The target was the phosphoenolpyruvate-dependent sugar phosphotransferase system EIIA 2 family protein from Gammaproteobacteria.

Target sequence: MAALPVDRSEVLTYIGNEMLAKGVVHDTWPQALIAREAEFPTGIMLEQHAIAIPHCEAIHAKSSAIYLLRPTNKVHFQQADDDNDVAVSLVIALIVENPQQQLKLLRCLFGKLQQPDIVETLITLPETQLKEYFTKYVLDSDE

Starting antibody Fv, with heavy (HC) and light (LC) chains each numbered sequentially: VH: QVQLVQSGAEVKKPGASVKVSCKASGYSWYMQNIHWVRQAPGQGLEWMGYIFFLKGTAKYNEKFKGKATMTSDTSASTAYMELSSLRSDDTAVYYCARPKSHMKPLAYWGQGTTVTVSS VL: DIVMTQSPSTLSASVGDRVTITCKASQSISNYLAWYQQKPGKAPKLLISDASTLQSGVPSRFSGSGSGTEFTLTISSLQPDDFATYFCQQYYSKPWTFGQGTKLEIK

Here is the predicted structure of the unmutated complex.
Amino acid sequence: MAALPVDRSEVLTYIGNEMLAKGVVHDTWPQALIAREAEFPTGIMLEQHAIAIPHCEAIHAKSSAIYLLRPTNKVHFQQADDDNDVAVSLVIALIVENPQQQLKLLRCLFGKLQQPDIVETLITLPETQLKEYFTKYVLDSDE
Amino acid sequence: QVQLVQSGAEVKKPGASVKVSCKASGYSWYMQNIHWVRQAPGQGLEWMGYIFFLKGTAKYNEKFKGKATMTSDTSASTAYMELSSLRSDDTAVYYCARPKSHMKPLAYWGQGTTVTVSS
Amino acid sequence: DIVMTQSPSTLSASVGDRVTITCKASQSISNYLAWYQQKPGKAPKLLISDASTLQSGVPSRFSGSGSGTEFTLTISSLQPDDFATYFCQQYYSKPWTFGQGTKLEIK
């Protein structure tokens, strides 16, 4: 990749370009992602770490995808439930094809990410193992 | 598009409790704060606090701590506010509301739920 | 708590009149001031945010001005639909607080 993103704006722009290049979103998605994060921030302080879950309306998606980004240095996102910023260790961008799917995925993600060991593993695991781990332990629920 | 639909009117005796519901519709708002505002008969508006819908964490106006308990149920897309140890001066219309954007004024309001406390 | 004081408490006016409602904050709230309209039996309706920003769908005869501690809501030419109670609200600091309301009545 190009230069590593160092702030929220750069992180969201980077993710937008990556998802466009992968063909999973319409050309409206990157701006919609930035606008949605500004309108309703997604920074969440969990037990030991903070995360962000950038997403926008399903009309901007071509197919469903999840993108994990682990910033080299923690990146400040505005906290979803307060006026303060949180220093985010993990960014999980969601691309979903319909609203029910998005809600179900957010509930699943949030349920699993309450477990500190899962979040710690997602932050520390070698990148080559990350996709398999996320699929098995975060997404693969008893739903 | 954005709708907040509240449960119906309640009549309660002093000492009882009541739980008002606020069902949110629309796809993208579960990462939102739902605010509660009360209006006693013939009086103005009082901000009670808010709940972050997904996490279920609430911030209360100190005046209402111990009186109000805010919770959420993401599977039902519903926020709740429970009022305990009801007194006659808890008689009011209770609104749920949410902003158009983060920490901005309340753009979308439920229809209100009248809670009447009488012996 | 920041106290919001509206004046007048009641205002009688005729269709076509220009009316002004004032809201004072007990300390500076910058421009974090909203105006709401409420009709009997209905939920409040947001008219203006950030002291002067007109909300979508609100008629242009409504305008807001002010910053710091003094704010005004102006209706340039009163229409029958405008008879209601108006509230200001600060969102500068928690707890968020409302003014006591101004009832706008038909003369």

All structures and binding effects described here were predicted by computation, and none was measured.

## Variant 1: HC L54T

In the starting design, HC L54 in CDR-H2 rested against target F110. Replacing it with threonine greatly reduced predicted binding, so the starting design remained the running best. No reliable bound structure emerged. A shorter, more polar side chain was probably a poor partner for the phenylalanine ring.

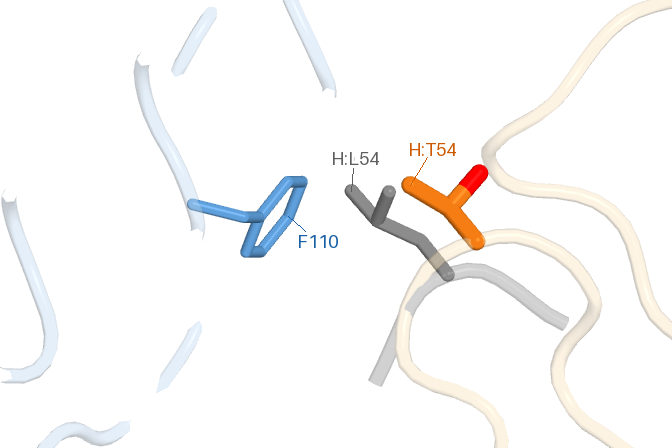
HC L54T beside target F110, with the old side chain gray, the new one orange and the target blue. Here and below, any dashes link polar atoms that lie close in one sampled model; the text counts only contacts that most of the models share.

## Variant 2: HC Y50N + HC P99M

HC Y50 in CDR-H2 hydrogen-bonded to the backbone of target D81, while HC P99 in CDR-H3 only grazed target F40. The double substitution came out far behind in the prediction and was dropped. The complex could not be modelled with confidence. Losing the tyrosine or loosening the proline's hold on loop shape could have contributed, but this variant did not separate them.

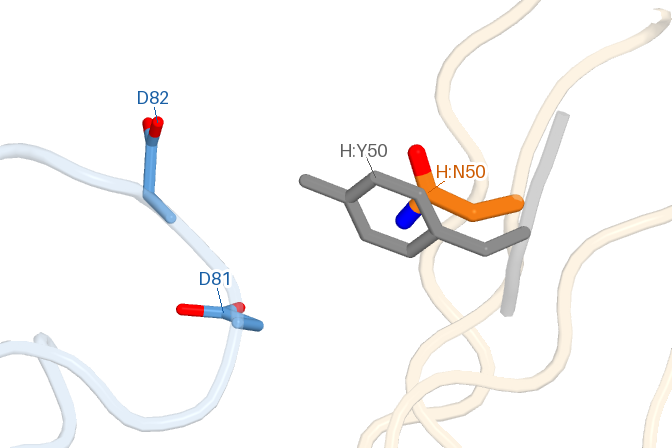
HC Y50N near target D81 and D82.

## Variant 3: HC M103R

HC M103 in CDR-H3 lay against target D82 and D83. With arginine there, predicted binding was improved, and this variant became the running best. HC R103 packed against target D83, while HC T57 lost its hydrogen bond to target D81 and HC H102 its packing with target A80. A positive charge plausibly suited this acidic loop, at least in this background, although the contacts alone did not explain the gain.

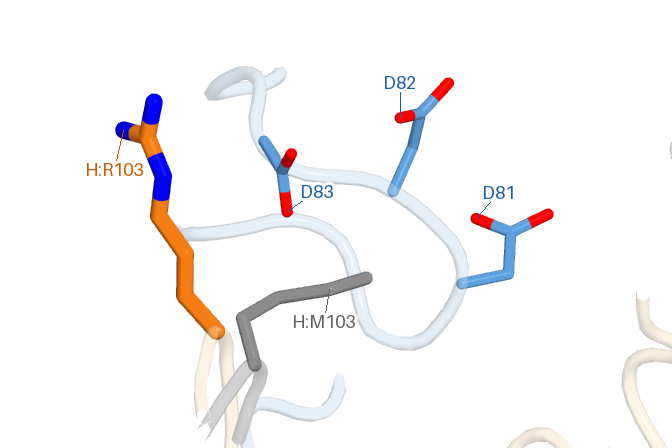
HC M103R with target D81, D82 and D83.

## Variant 4: HC T57S

HC T57 in CDR-H2 now made only glancing contact with target D81. Serine left predicted binding essentially unchanged and was not kept. It touched target D81 just as lightly, and elsewhere HC Y27 gained packing with target R36. The threonine's methyl group apparently contributed little.

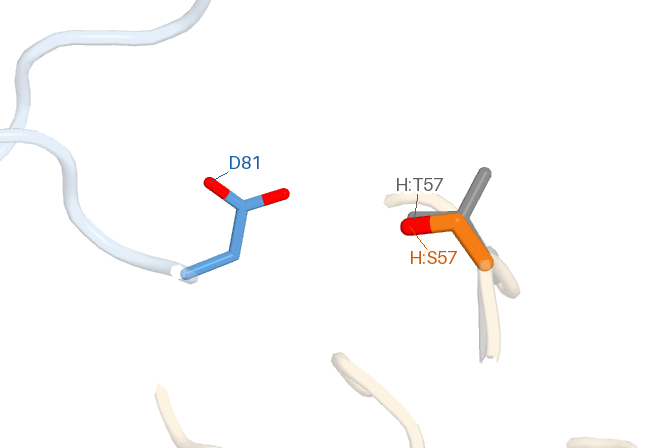
HC T57S next to target D81.

## Variant 5: HC S28A + HC K55L + LC Y32W

HC S28 in CDR-H1 brushed target R36 and F40. HC K55 in CDR-H2 hydrogen-bonded to the backbone of target M45 and leaned on target F110, while LC Y32 in CDR-L1 had no lasting target contact. Together, the substitutions were expected to enhance affinity, and all three entered the running best.

HC A28 packed against target F40, HC L55 kept the contact with target F110 without the hydrogen bond, and LC W32 remained unengaged. HC Y27 traded hydrogen bonds to target C56 and Q102 for bonding to target E39 and packing with target F40, and HC Y30 gained a hydrogen bond to target R36. Nonpolar side chains may have suited the target's phenylalanines better, but no single substitution could be credited.

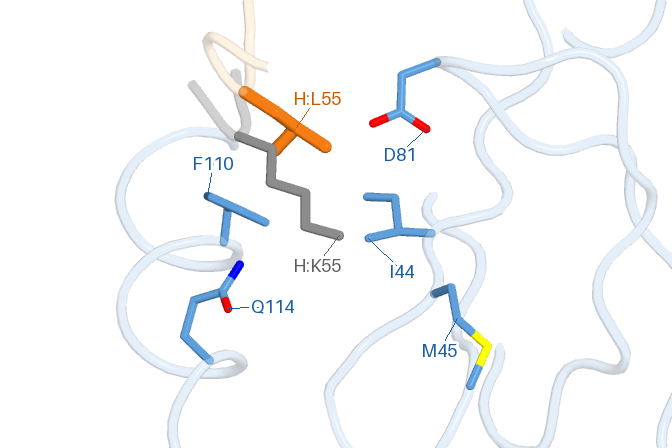
HC K55L with target I44, M45 and F110 among the residues shown.

## Variant 6: HC F52R

The ring of HC F52 in CDR-H2 sat against target A80 and D81. Arginine was expected to reduce affinity sharply and was discarded. The prediction gave no trustworthy binding arrangement. Despite the nearby aspartate, this position probably called for nonpolar packing, which a flexible, charged side chain could not supply.

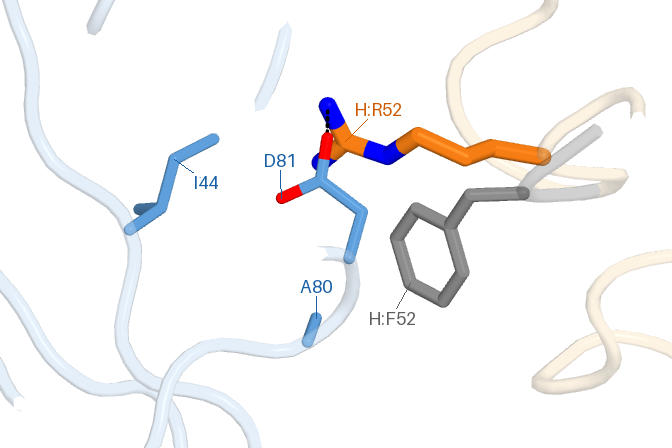
HC F52R with target I44, A80 and D81.

## Variant 7: HC Y30L

HC Y30 in CDR-H1 hydrogen-bonded to target R36, H55 and Q102 and packed against target H55, L103 and L106. The leucine variant came out behind in the prediction, leaving the running best in place.

HC L30 retained only the packing with target L103 and L106. HC Y27 lost its hydrogen bond to target E39, and both it and HC A28 lost packing with target F40. New CDR-H2 contacts with target I44 and F110 evidently did not compensate. Leucine seemed to cover the tyrosine's hydrophobic role but not its polar one.

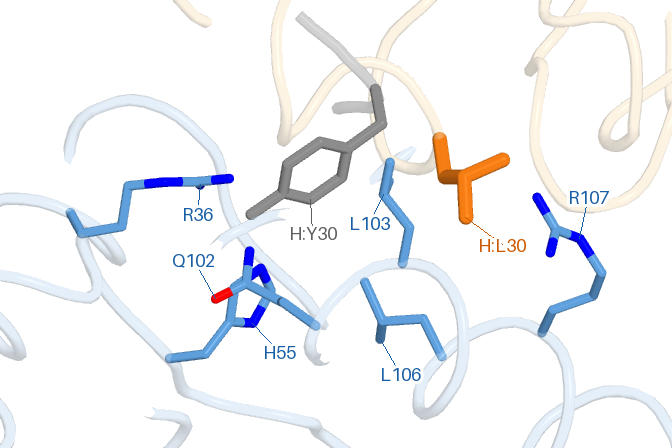
HC Y30L among target R36, H55, Q102, L103, L106 and R107.

## Variant 8: HC S101N + HC H102W + HC R103H

In CDR-H3, HC S101 contacted target E39 and HC R103 contacted target D83. Between them, HC H102 packed against target P41, formed a backbone-to-backbone hydrogen bond with target E39 and bonded to the backbone of target D82. Predicted binding was severely reduced, and none of the substitutions was kept. No dependable complex was obtained. Tryptophan may have been too bulky for the histidine's site, although either neighboring substitution could also have been responsible.

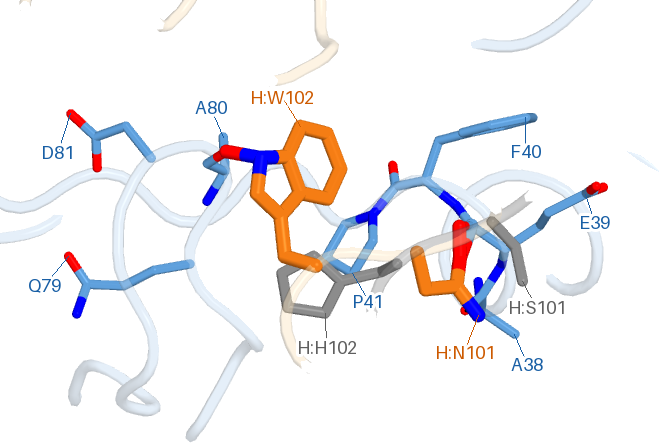
HC H102W + HC S101N near target A38 to P41 and Q79 to D81.

## Variant 9: HC S101K

HC S101, which lay against target E39, was changed alone to lysine. The variant came out about level in the prediction and was not carried forward. HC K101 still packed against target E39 but formed no salt bridge, which may explain why the added charge brought no benefit.

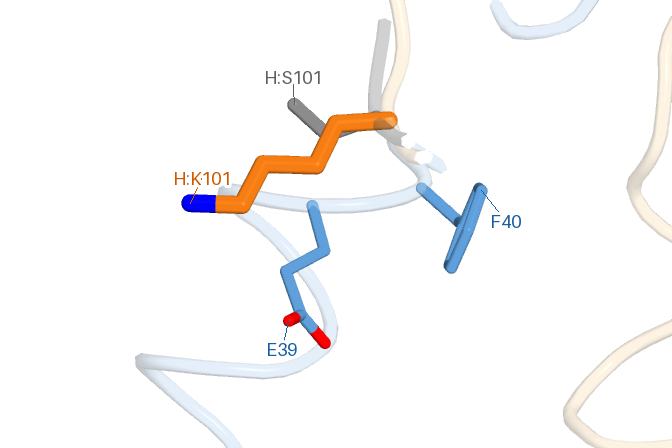
HC S101K beside target E39 and F40.

## Variant 10: HC R103M

This substitution restored methionine where HC R103 met target D83. Little change in affinity was expected, and the running best kept its arginine. HC M103 packed against target D82 and D83, HC H102 regained contacts with target Q79 and A80, and LC K94 regained a salt bridge to target D82. These contacts may have offset the lost charge, so arginine's earlier advantage seemed to depend on the surrounding sequence.

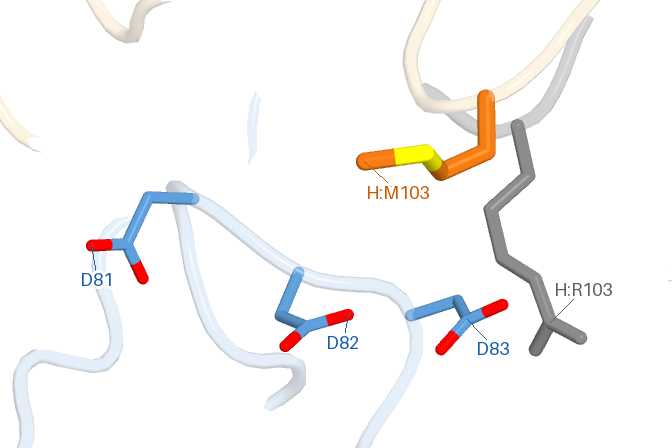
HC R103M with target D81, D82 and D83.

## Variant 11: HC Y30A + HC F52I

HC Y30 engaged target R36, H55, Q102, L103 and L106, and HC F52 covered target A80 and D81. Replacing both put the variant far behind in the prediction, and it was set aside.

HC A30 scarcely reached target L103 and L106, whereas HC I52 preserved the packing with target A80 and D81. As in variant 7, neighboring CDR-H1 residues lost contacts with target E39 and F40. Removing the tyrosine was therefore the likelier cause, although the two effects were not isolated.

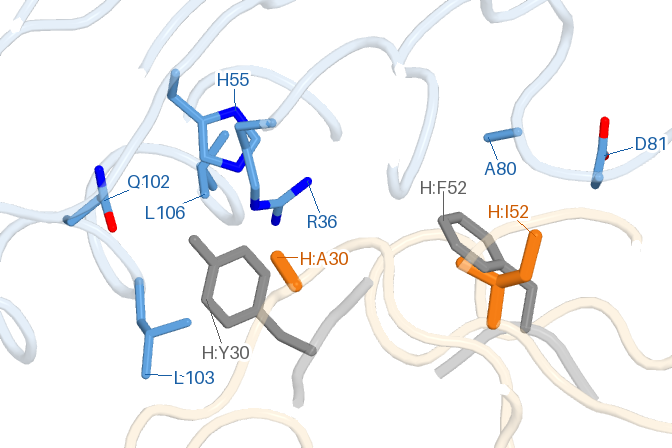
HC Y30A + HC F52I with target R36, H55, A80, D81, Q102, L103 and L106.

## Variant 12: HC Y50V + HC R98K

HC Y50 still bonded to the backbone of target D81, and HC R98 in CDR-H3 lightly touched target F40. Predicted binding was about unchanged, so the running best stood. Neither new residue made steady target contact, but HC N33 gained a hydrogen bond to the backbone of target A80. The tyrosine's bond thus appeared replaceable, suggesting that variant 2 had suffered from the asparagine itself or from HC P99M.

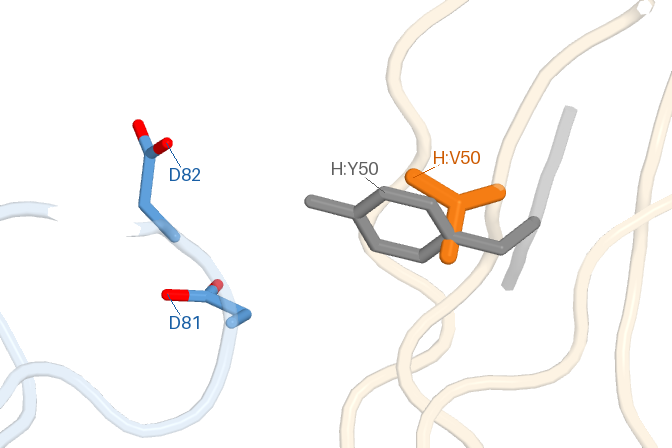
HC Y50V near target D81 and D82.

## Variant 13: HC A28E + HC L55I + HC R103M

HC A28, HC L55 and HC R103 rested against target F40, F110 and D83, respectively. The combined substitutions were expected to reduce affinity and were not retained.

HC E28 formed a salt bridge with target R36 and a hydrogen bond with target H55. HC I55 packed against target I44 and F110, and HC M103 against target D82 and D83. However, HC Y30 lost its bond to target R36, and HC Y27 its contacts with target E39 and F40. Since HC R103M alone had been neutral, the glutamate may have displaced more useful CDR-H1 interactions, though a cost from HC L55I could not be excluded.

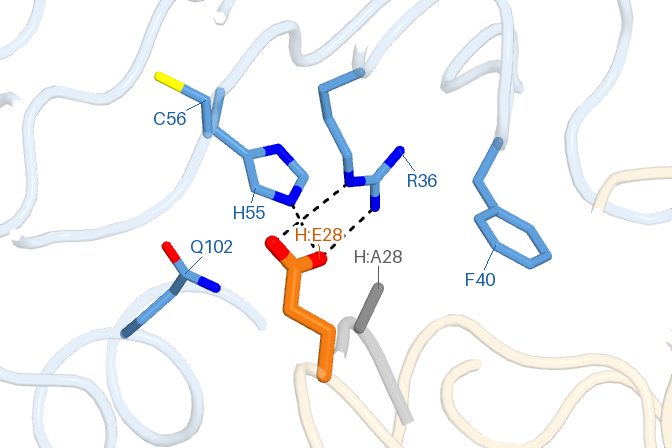
HC A28E among target R36, F40, H55, C56 and Q102.

## Variant 14: HC Q32V + HC A58T

HC Q32 in CDR-H1 lay against target F40, while HC A58 in CDR-H2 had no persistent target contact. The pair came out ahead in the prediction and joined the running best. HC V32 kept the packing with target F40, HC T58 remained unengaged, and LC K94 gained a salt bridge to target D82. Valine plausibly matched the aromatic ring better than a polar amide did, but an indirect contribution from HC T58 remained possible.

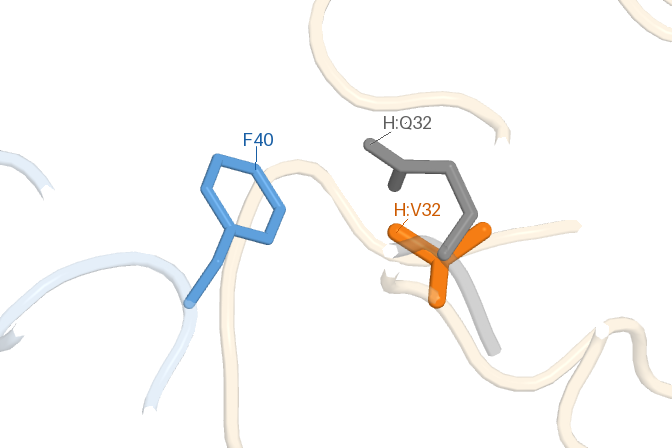
HC Q32V beside target F40.

## Variant 15: HC K59N

HC K59 in CDR-H2 formed a salt bridge with target D82. With asparagine, predicted binding was effectively unchanged, and the lysine stayed. HC N59 only skimmed target D82, while HC H102 gained a hydrogen bond to the backbone of target Q79. The bridge was perhaps dispensable because LC K94 also paired with that aspartate.

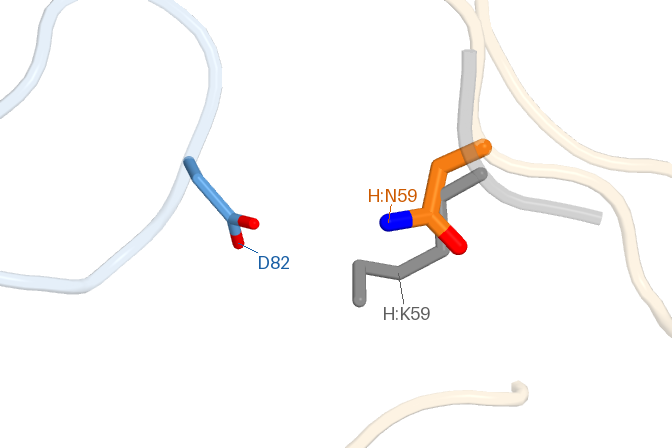
HC K59N next to target D82.

## The final design and the target's preferences

The best design overall was variant 14, which came out far ahead of the start in the prediction and had a confidently modelled interface. It carried HC S28A + HC Q32V + HC K55L + HC A58T + HC M103R + LC Y32W.

Final sequence: VH: QVQLVQSGAEVKKPGASVKVSCKASGYAWYMVNIHWVRQAPGQGLEWMGYIFFLLGTTKYNEKFKGKATMTSDTSASTAYMELSSLRSDDTAVYYCARPKSHRKPLAYWGQGTTVTVSS VL: DIVMTQSPSTLSASVGDRVTITCKASQSISNWLAWYQQKPGKAPKLLISDASTLQSGVPSRFSGSGSGTEFTLTISSLQPDDFATYFCQQYYSKPWTFGQGTKLEIK

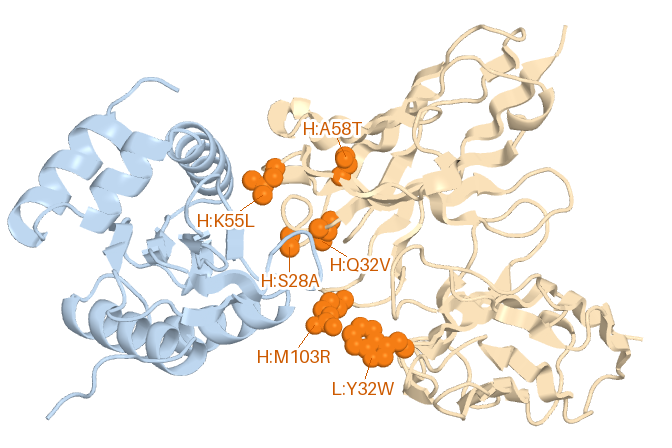
The final complex, with the target pale blue, the binder pale orange and side chains that differ from the start as orange spheres.

The predictions favored tyrosine at HC 30, where it combined packing against target L103 and L106 with hydrogen bonds to target R36, H55 and Q102. They also favored nonpolar side chains at HC 28 and HC 32 against target F40, at HC 52 against target A80 and D81, and at HC 54 and HC 55 near target F110. The support for HC 28, HC 32 and HC 55 came only from combined substitutions.

At the target's acidic loop, the favored design placed HC R103 by target D83 and LC K94 by target D82 and D83, with HC H102 linking that loop to target E39 and P41. Positive charge was not uniformly valuable: methionine could match arginine at HC 103, and lysine made little difference at HC 59 or HC 101.

The predictions argued against shrinking HC Y30, putting threonine at HC 54 or arginine at HC 52, and, less certainly, introducing glutamate at HC 28 or replacing HC P99 or HC H102. Overall, they favored preserving hydrophobic packing and the CDR-H1 hydrogen-bond network over adding charge pairs at their expense.